# Designing a minibinder for a bacterial DUF177 domain-containing protein

The target, a DUF177 domain-containing protein: MQIEFRKVPFTAKEFNVELDSVKLEGTFCKMSPTLAKVEATLVGSTSVDCCRCGAEYTINLNENLEFLLSNRVYEDESELENLVIEIENDMIDFDEIIESEISSIRSDYHICALCLENKDSIEKEY

The starting minibinder: NQVKKQIEEILSYGKKLKENEKIYKMLEIELEEIISKSEHFGPIELHFKLRRLKKKYKEEIENQ

Predicted structure:
């Protein structure tokens, strides 16, 4: 799902996107001519690899996301709580957003149940 | 610019967590992994990873 930034309404508009077994649903609206707010929930499941043994396993996802989108370079130092994503070509691409969030989750540090039971030490990882 | 500010904030959480060496060490490992692999992340991915790490350890501080 793609939408031109200039066409984003000032009233909340619903969106939903899906990638594999993960859904991102929520609303978006303009806060100003250069800034939009996204409030969404990420729900579903994805496979990850254990950082210790490499075993593949499934994790469940149920997370709330709040972030801002800007069609300009954003340097407001007063808003430290919200992530501001600079969009390209005046286009909001929600498929890219869900893909990026899933990729960021899958690349996080994950340890499977077996490795947690067998070892509690935090040592060098490869 | 936003990336630098987020990293600095996460490091400040580490100072507040030093009394729990296990938790502090986990934060160091996770942050170091993000930084060392940062060239492989798209800008959106990197921001999401830093935000998630910050949220995780902010909760740890609040539970102290």
């Amino acid at each position: 799902m793609q939408i031109e930034f200039r066409k984003v309404p000032f009233t909340a508009k619903e969106f939903n996107v899906e990638l594999d077994s993960v859904k991102l649903e929520g609303t978006f609206c303009k806060m100003s001519p250069t800034l939009a707010k996204v409030e969404a929930t990420l729900v579903g499941s994805t496979s990850v690899d254990c950082c210790r043994c490499g075993a593949e396993y499934t994790i469940n996802l149920n997370e709330n996301l709040e972030f801002l989108l800007s069609n300009r370079v954003y340097e407001d130092e007063s808003e430290l709580e919200n992530l501001v994503i600079e969009i390209e070509n005046d286009m909001i691409d929600f498929d890219e957003i869900i893909e990026s969030e899933i990729s960021s989750i899958r690349s996080d540090y994950h340890i499977c149940a077996l490795c947690l039971e067998n070892k509690d030490s935090i040592e060098k990882e490869y | 610019n936003q990336v630098k500010k987020q990293i600095e904030e996460i490091l400040s959480y580490g100072k507040k967590l030093k009394e729990n060496e296990k938790i502090y060490k986990m934060l160091e490992i996770e942050l170091e992994e993000i930084i060392s692999k940062s060239e492989h992340f798209g800008p959106i991915e990197l921001h999401f990873k830093l935000r998630r790490l910050k949220k995780k350890y902010k909760e740890e501080i609040e539970n102290q």

All structures and outcomes here come from computation, not from laboratory measurement.

## Helix 3 and the target's helical face

What happens if the binder takes E45R and F48Y, when Glu45 hydrogen-bonds to target Ser103 and Phe48 nestles among target Phe67, Leu83 and Ile97? The mutant scores below the starting design, with no dependable placement on the target. A hydroxyl may suit that greasy pocket poorly, though the charge reversal could also be responsible.

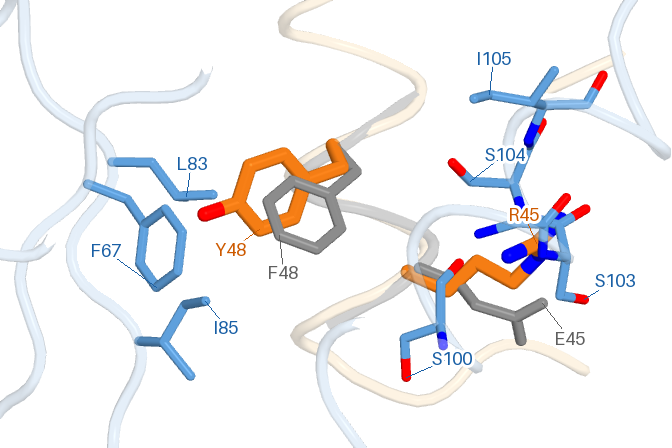
F48Y and E45R overlaid on the earlier pose, with old side chains gray, new ones orange and target residues, including Phe67, Leu83 and Ser103, blue. Each close-up shows one of several predicted models, with close polar atoms joined by dashes; only those that persist from model to model count as bonds in the text.

How do K5N and I44D fare, given that binder Lys5 touches target Glu77 and binder Ile44 rests on target Ile85, Glu96 and Ser100? Predicted binding is far weaker, and no clear pose emerges. Aspartate would put a negative charge beside target Glu96 and remove nonpolar surface, a plausible double cost.

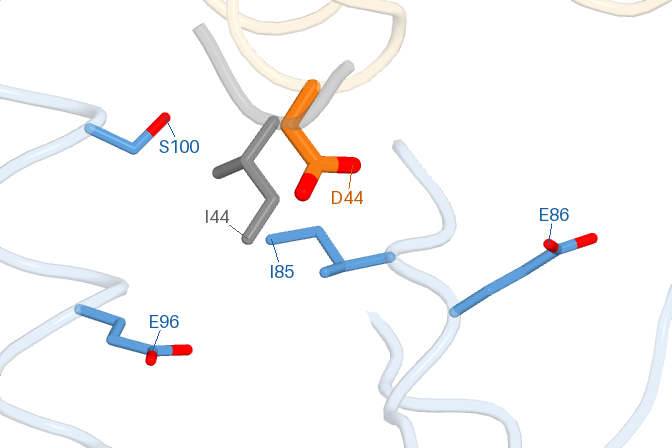
I44D beside target Ile85, Glu96 and Ser100.

What about E45S, R51K and K54L, where binder Glu45 meets target Ser103 and Ser104, Arg51 grazes target Glu66, and Lys54 has no regular partner? These swaps are predicted to impair binding. The mutant's position is uncertain, so contacts cannot tell us which swap matters.

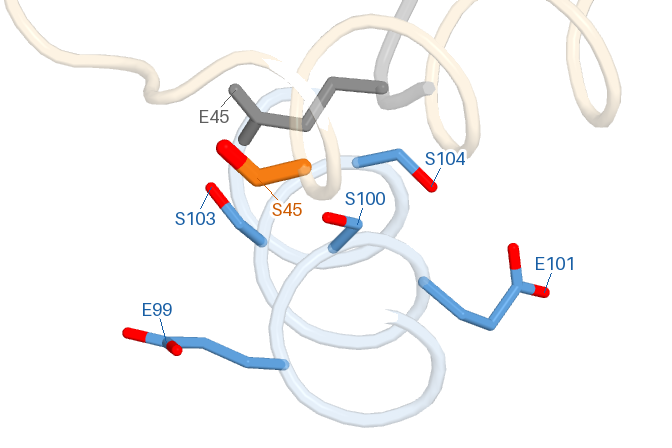
E45S overlaid on the earlier pose, near target Ser103 and Ser104.

Does keeping similar chemistry suffice in Q2N, I44M and F48L? Binder Gln2 bonds to the backbone of target Val84, while Ile44 and Phe48 cover the target's nonpolar patch. The mutant scores below the working design and lacks a reliable pose. Side-chain length and shape probably matter as well as polarity.

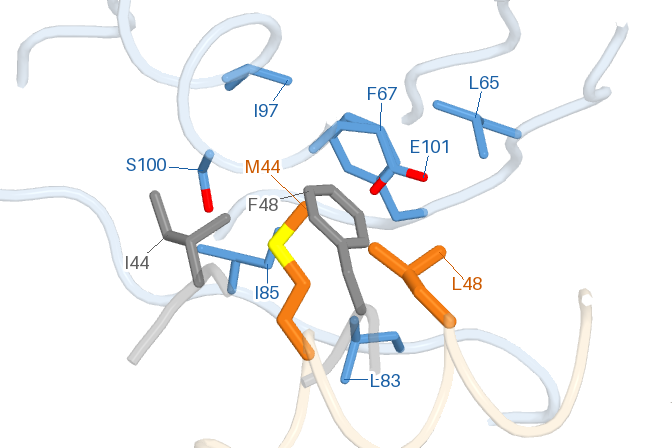
F48L and I44M among target Phe67, Leu83, Ile85 and Ile97.

What follows from I44N, H47M and R52I? Binder Ile44 and His47 lie against target Ile85 and Leu83 respectively, and Arg52 forms salt bridges with target Glu101 and Asp108. Predicted binding falls sharply, leaving the complex unresolved. Isoleucine cannot replace those charge pairs, and asparagine likely covers the nonpolar patch poorly.

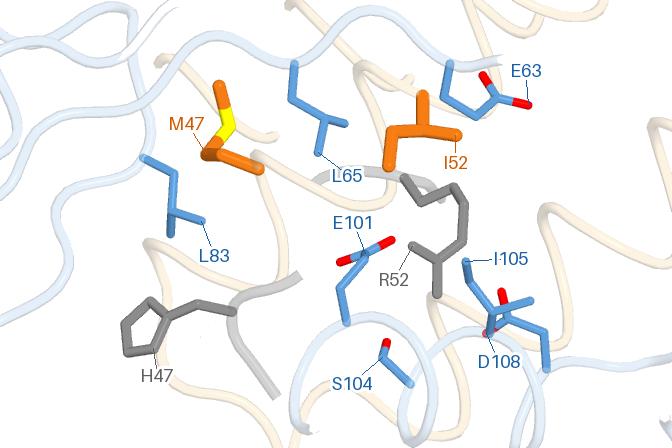
R52I and H47M with target Leu83, Glu101 and Asp108.

## The serine-rich edge and its neighbours

How does the binder respond to N1Y, E45M and K49Q? Its Asn1 brushes target Glu75, Glu45 bonds to target Ser103, and Lys49 engages target Ser104, Ser107 and Asp108. This mutant scores far below the working design, without a trustworthy pose. Removing two charged side chains may unravel the polar network along this edge.

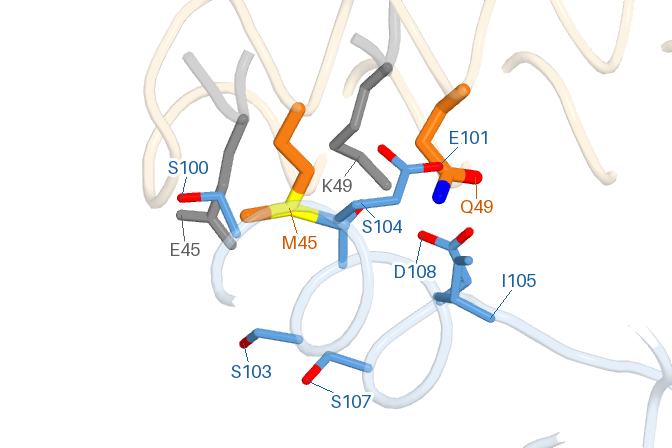
E45M and K49Q near target Ser103, Ser104, Ser107 and Asp108.

What do K22H and I44H do, when binder Lys22 has no lasting target contact and Ile44 leans on target Ile85? They are predicted to impair binding, and the placement becomes doubtful. Position 44 is the likelier cause, since a flat, polar ring is a poor copy of a branched hydrocarbon.

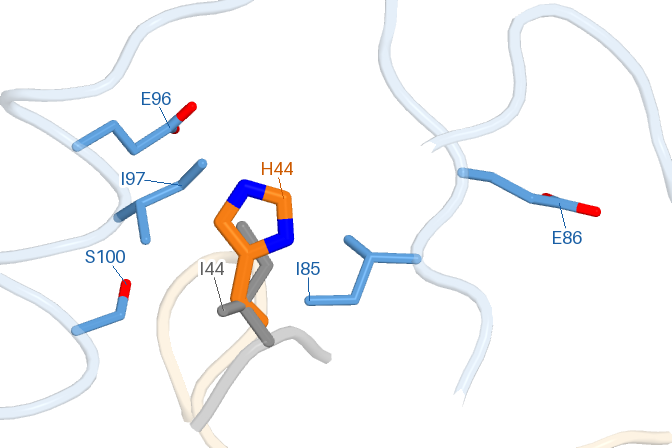
I44H beside target Ile85, Glu96 and Ser100.

Suppose Q2R and E45L replace the binder side chains that hydrogen-bond to target Val84 and Ser103: what then? Predicted binding is much weaker, with no settled arrangement. Leucine's side chain cannot bond to a serine hydroxyl, and arginine may fit glutamine's space badly.

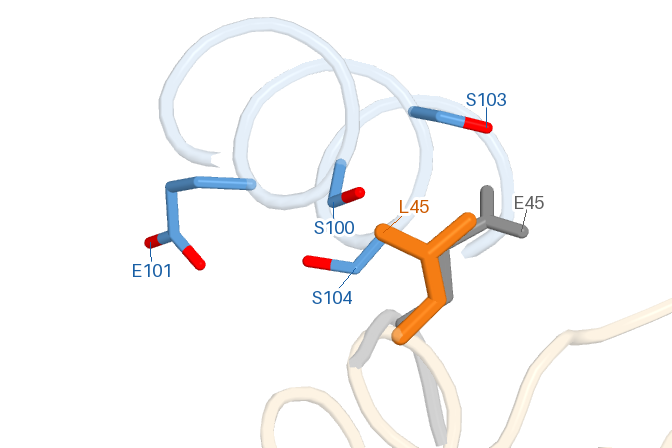
E45L overlaid on the earlier pose, by target Ser103 and Ser104.

Where do M26K, H47Y and K49R lead? Binder Met26 has no regular target partner, His47 touches target Leu83, and Lys49 pairs with target Asp108. The mutant scores about level with the working design and is not kept. Tyr47 reaches target Ile85 as well as Leu83, but Arg49 merely rests against target Ser104, and binder Glu45 and Arg52 lose their hydrogen bonds to the target serines. Added packing may offset the lost polar contacts.

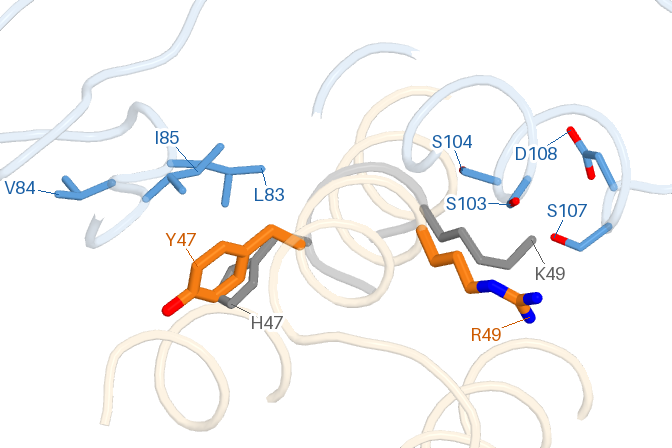
K49R and H47Y with target Leu83, Ile85, Ser104 and Asp108.

What if E45S and K49N shorten two binder residues that grip the target between Ser103 and Asp108? Predicted binding is essentially unchanged, and the working design stays. The binder sits differently, however, with Ser45 bonding to target Glu101 and Asn49 skimming target Glu63. The tie therefore says little about whether the original pose can spare those contacts.

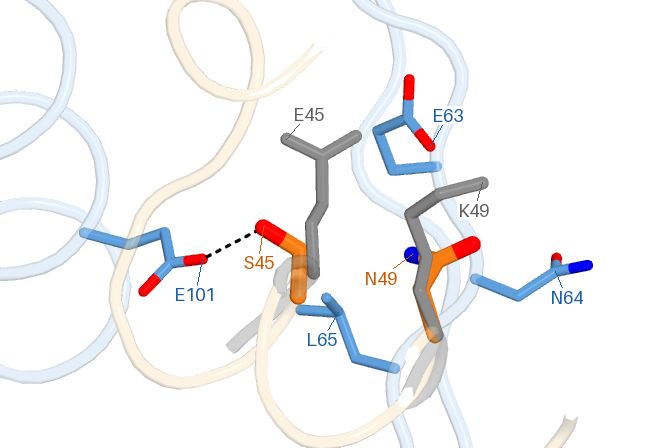
E45S and K49N near target Glu63 and Glu101, with the old binder overlaid on the new pose.

## Along the target's strand and adjoining loop

What comes of N1K and I44T, with binder Asn1 just reaching target Glu75 and Ile44 seated on target Ile85? The pair is predicted to impair binding severely, and gives no reliable pose. Threonine branches like isoleucine but is smaller and more polar, which again suggests a need for nonpolar bulk of the right shape.

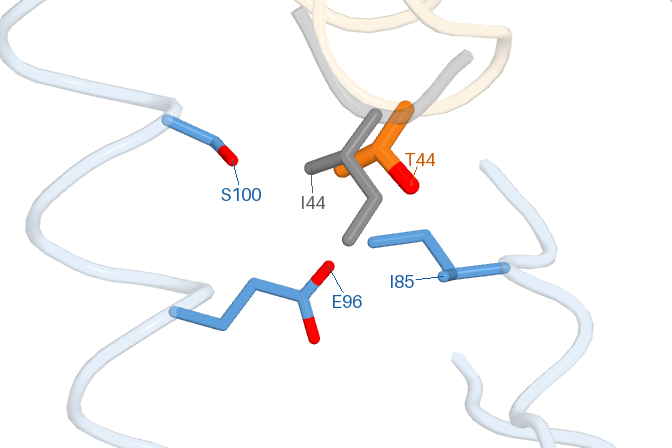
I44T overlaid on the earlier pose, beside target Ile85, Glu96 and Ser100.

And E9Q with R51N, when binder Glu9 has no consistent partner and Arg51 only grazes target Glu66? This mutant scores above the working design and replaces it. Gln9 bonds to the backbone of target Leu80, and Asn51 settles against target Leu83. Elsewhere, binder Lys54 bonds to the backbone of target Glu81, His47 reaches target Ile85, and Gln2 moves its bond from target Val84 to Tyr74. Neutral amides may fit this acidic loop region more closely, though neither swap is tested alone.

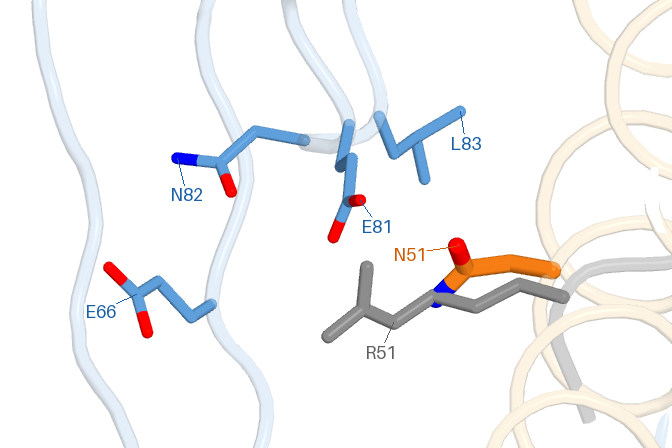
R51N with target Glu66, Glu81 and Leu83.

From there, what do K49R, N51L and K54T bring? The binder residues being replaced contact target Asp108, Leu83 and Glu81 respectively. Predicted binding drops steeply, and the pose is uncertain. K49R appeared earlier in a mutant that held level, so suspicion leans toward the other two swaps or the combination.

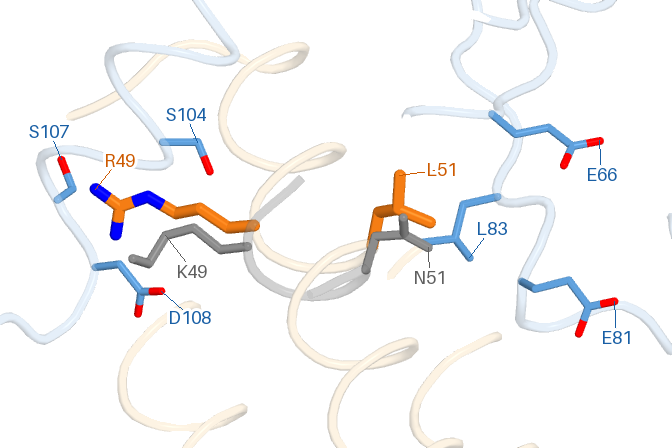
K49R and N51L near target Leu83, Ser104 and Asp108.

How about Q6W, Q9R and I44N, where binder Gln6 brushes target Leu83, Gln9 bonds to target Leu80, and Ile44 covers target Ile85? The mutant scores far below the working design and cannot be placed reliably. This agrees with the other losses of Ile44, although two larger side chains on helix 1 could also crowd the interface.

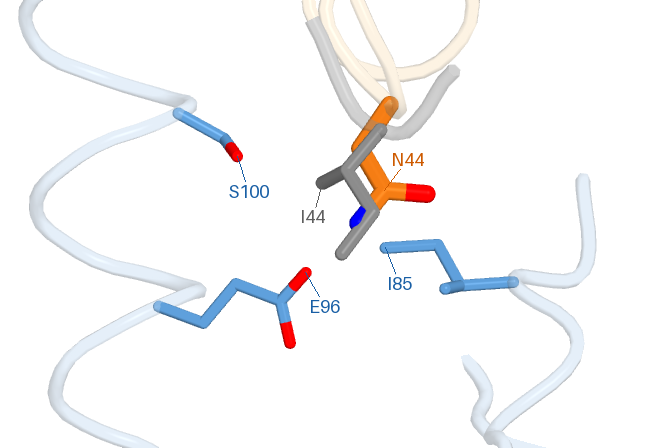
I44N beside target Ile85, Glu96 and Ser100.

What is the effect of E45M, K55I and K58A? Binder Glu45 bonds to target Ser103, Lys55 lightly meets target Asn64, and Lys58 forms a salt bridge with target Glu81. Binding is predicted to be far weaker, with no clear pose to inspect. These nonpolar replacements presumably leave polar target groups without partners.

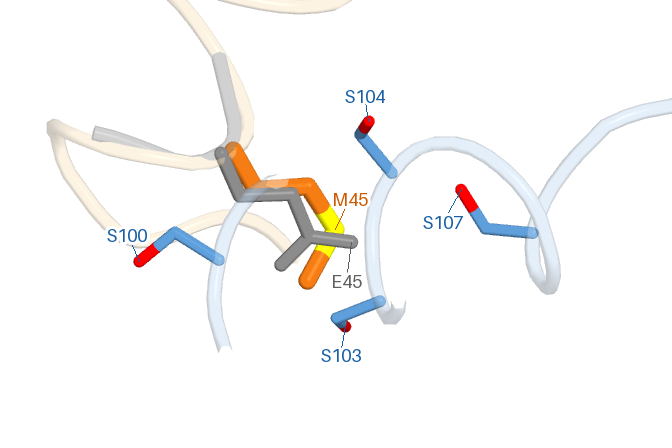
E45M overlaid on the earlier pose, near target Ser103 and Ser104.

## Around target Leu83

How do Q6L, I35E and H47Q compare, given that binder Gln6 skims target Leu83, Ile35 has no stable target contact, and His47 lies on target Leu83 and Ile85? They are predicted to improve binding, and all three are carried forward. Leu6 and Gln47 both press against target Leu83, Glu35 remains unengaged, and binder Lys55 gains a bond to the backbone of target Asn64. A snugger fit is plausible, but no single swap can claim it.

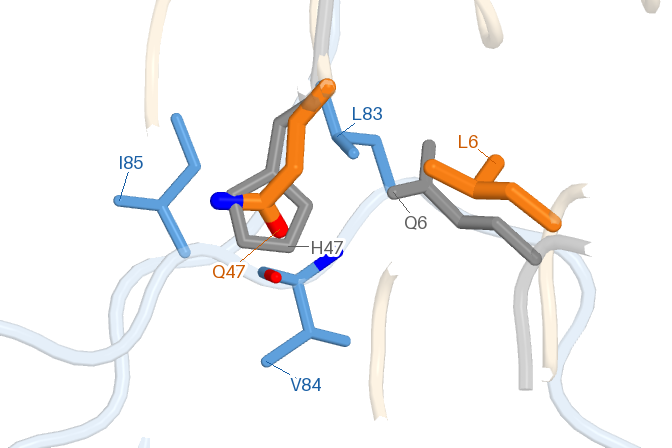
H47Q and Q6L with target Leu83, Val84 and Ile85.

What happens with K4E, L6Q and E59K, which undo the leucine resting on target Leu83 and reverse two binder charges that lack regular target partners? Predicted binding is stronger, and the mutant becomes the working design. Gln6 only grazes target Leu83, and Glu4 and Lys59 make no lasting contact, so the swapped residues' own contacts do not explain the gain. The effect may be indirect: binder Gln47 now bonds to the backbone of target Val84, and Gln9's bond to target Leu80 shows up again.

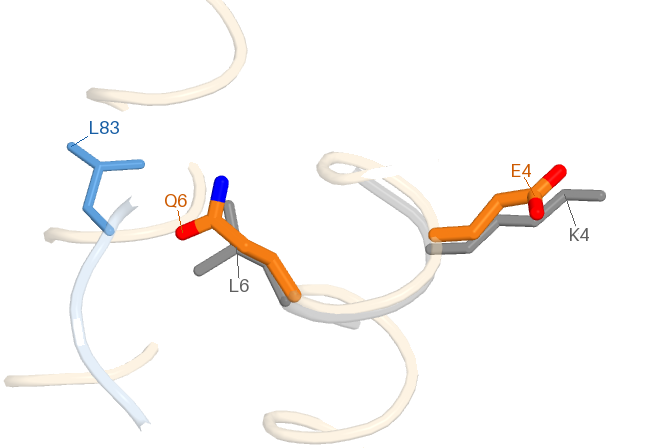
L6Q and K4E, shown with target Leu83.

## What this target wants from a binder

The best design carries K4E, E9Q, I35E, H47Q, R51N and E59K. It scores far above the start, and its interface is predicted with confidence.

Its sequence: NQVEKQIEQILSYGKKLKENEKIYKMLEIELEEIESKSEHFGPIELQFKLNRLKKKYKKEIENQ

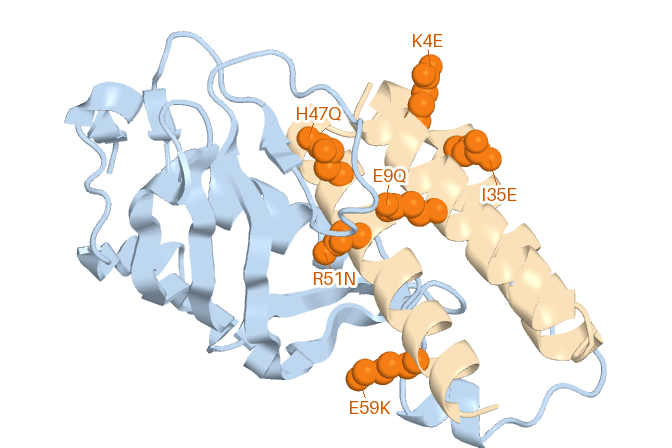
The whole final complex, with the target pale blue, the binder pale orange and side chains that differ from the start as orange spheres.

The predictions favor a nonpolar core on binder helix 3, with Ile44 against target Ile85 and Phe48 among target Phe67, Leu83 and Ile97. Beside it, they favor charged hydrogen-bonding partners: Glu45 for target Ser103, Lys49 for target Ser107 and Asp108, and Arg52 for target Glu101, Ser104 and Asp108.

Along the target's strand and loop, the preferred design uses amides. Binder Gln2, Gln9 and Gln47 bond to the target backbone, while Asn51 rests on target Leu83. Binder Tyr13, Lys54 and Lys58 gather around target Glu81, and Lys55 reaches target Asn64.

Because the swaps come in groups, the cautions are inferences. Every mutant that replaces Ile44, Phe48 or Arg52 scores lower, and every one with a nonpolar residue at 45 scores far lower. The predictions therefore favor leaving that core and its polar border intact, and seeking gains at the rim, where the target's backbone offers hydrogen bonds.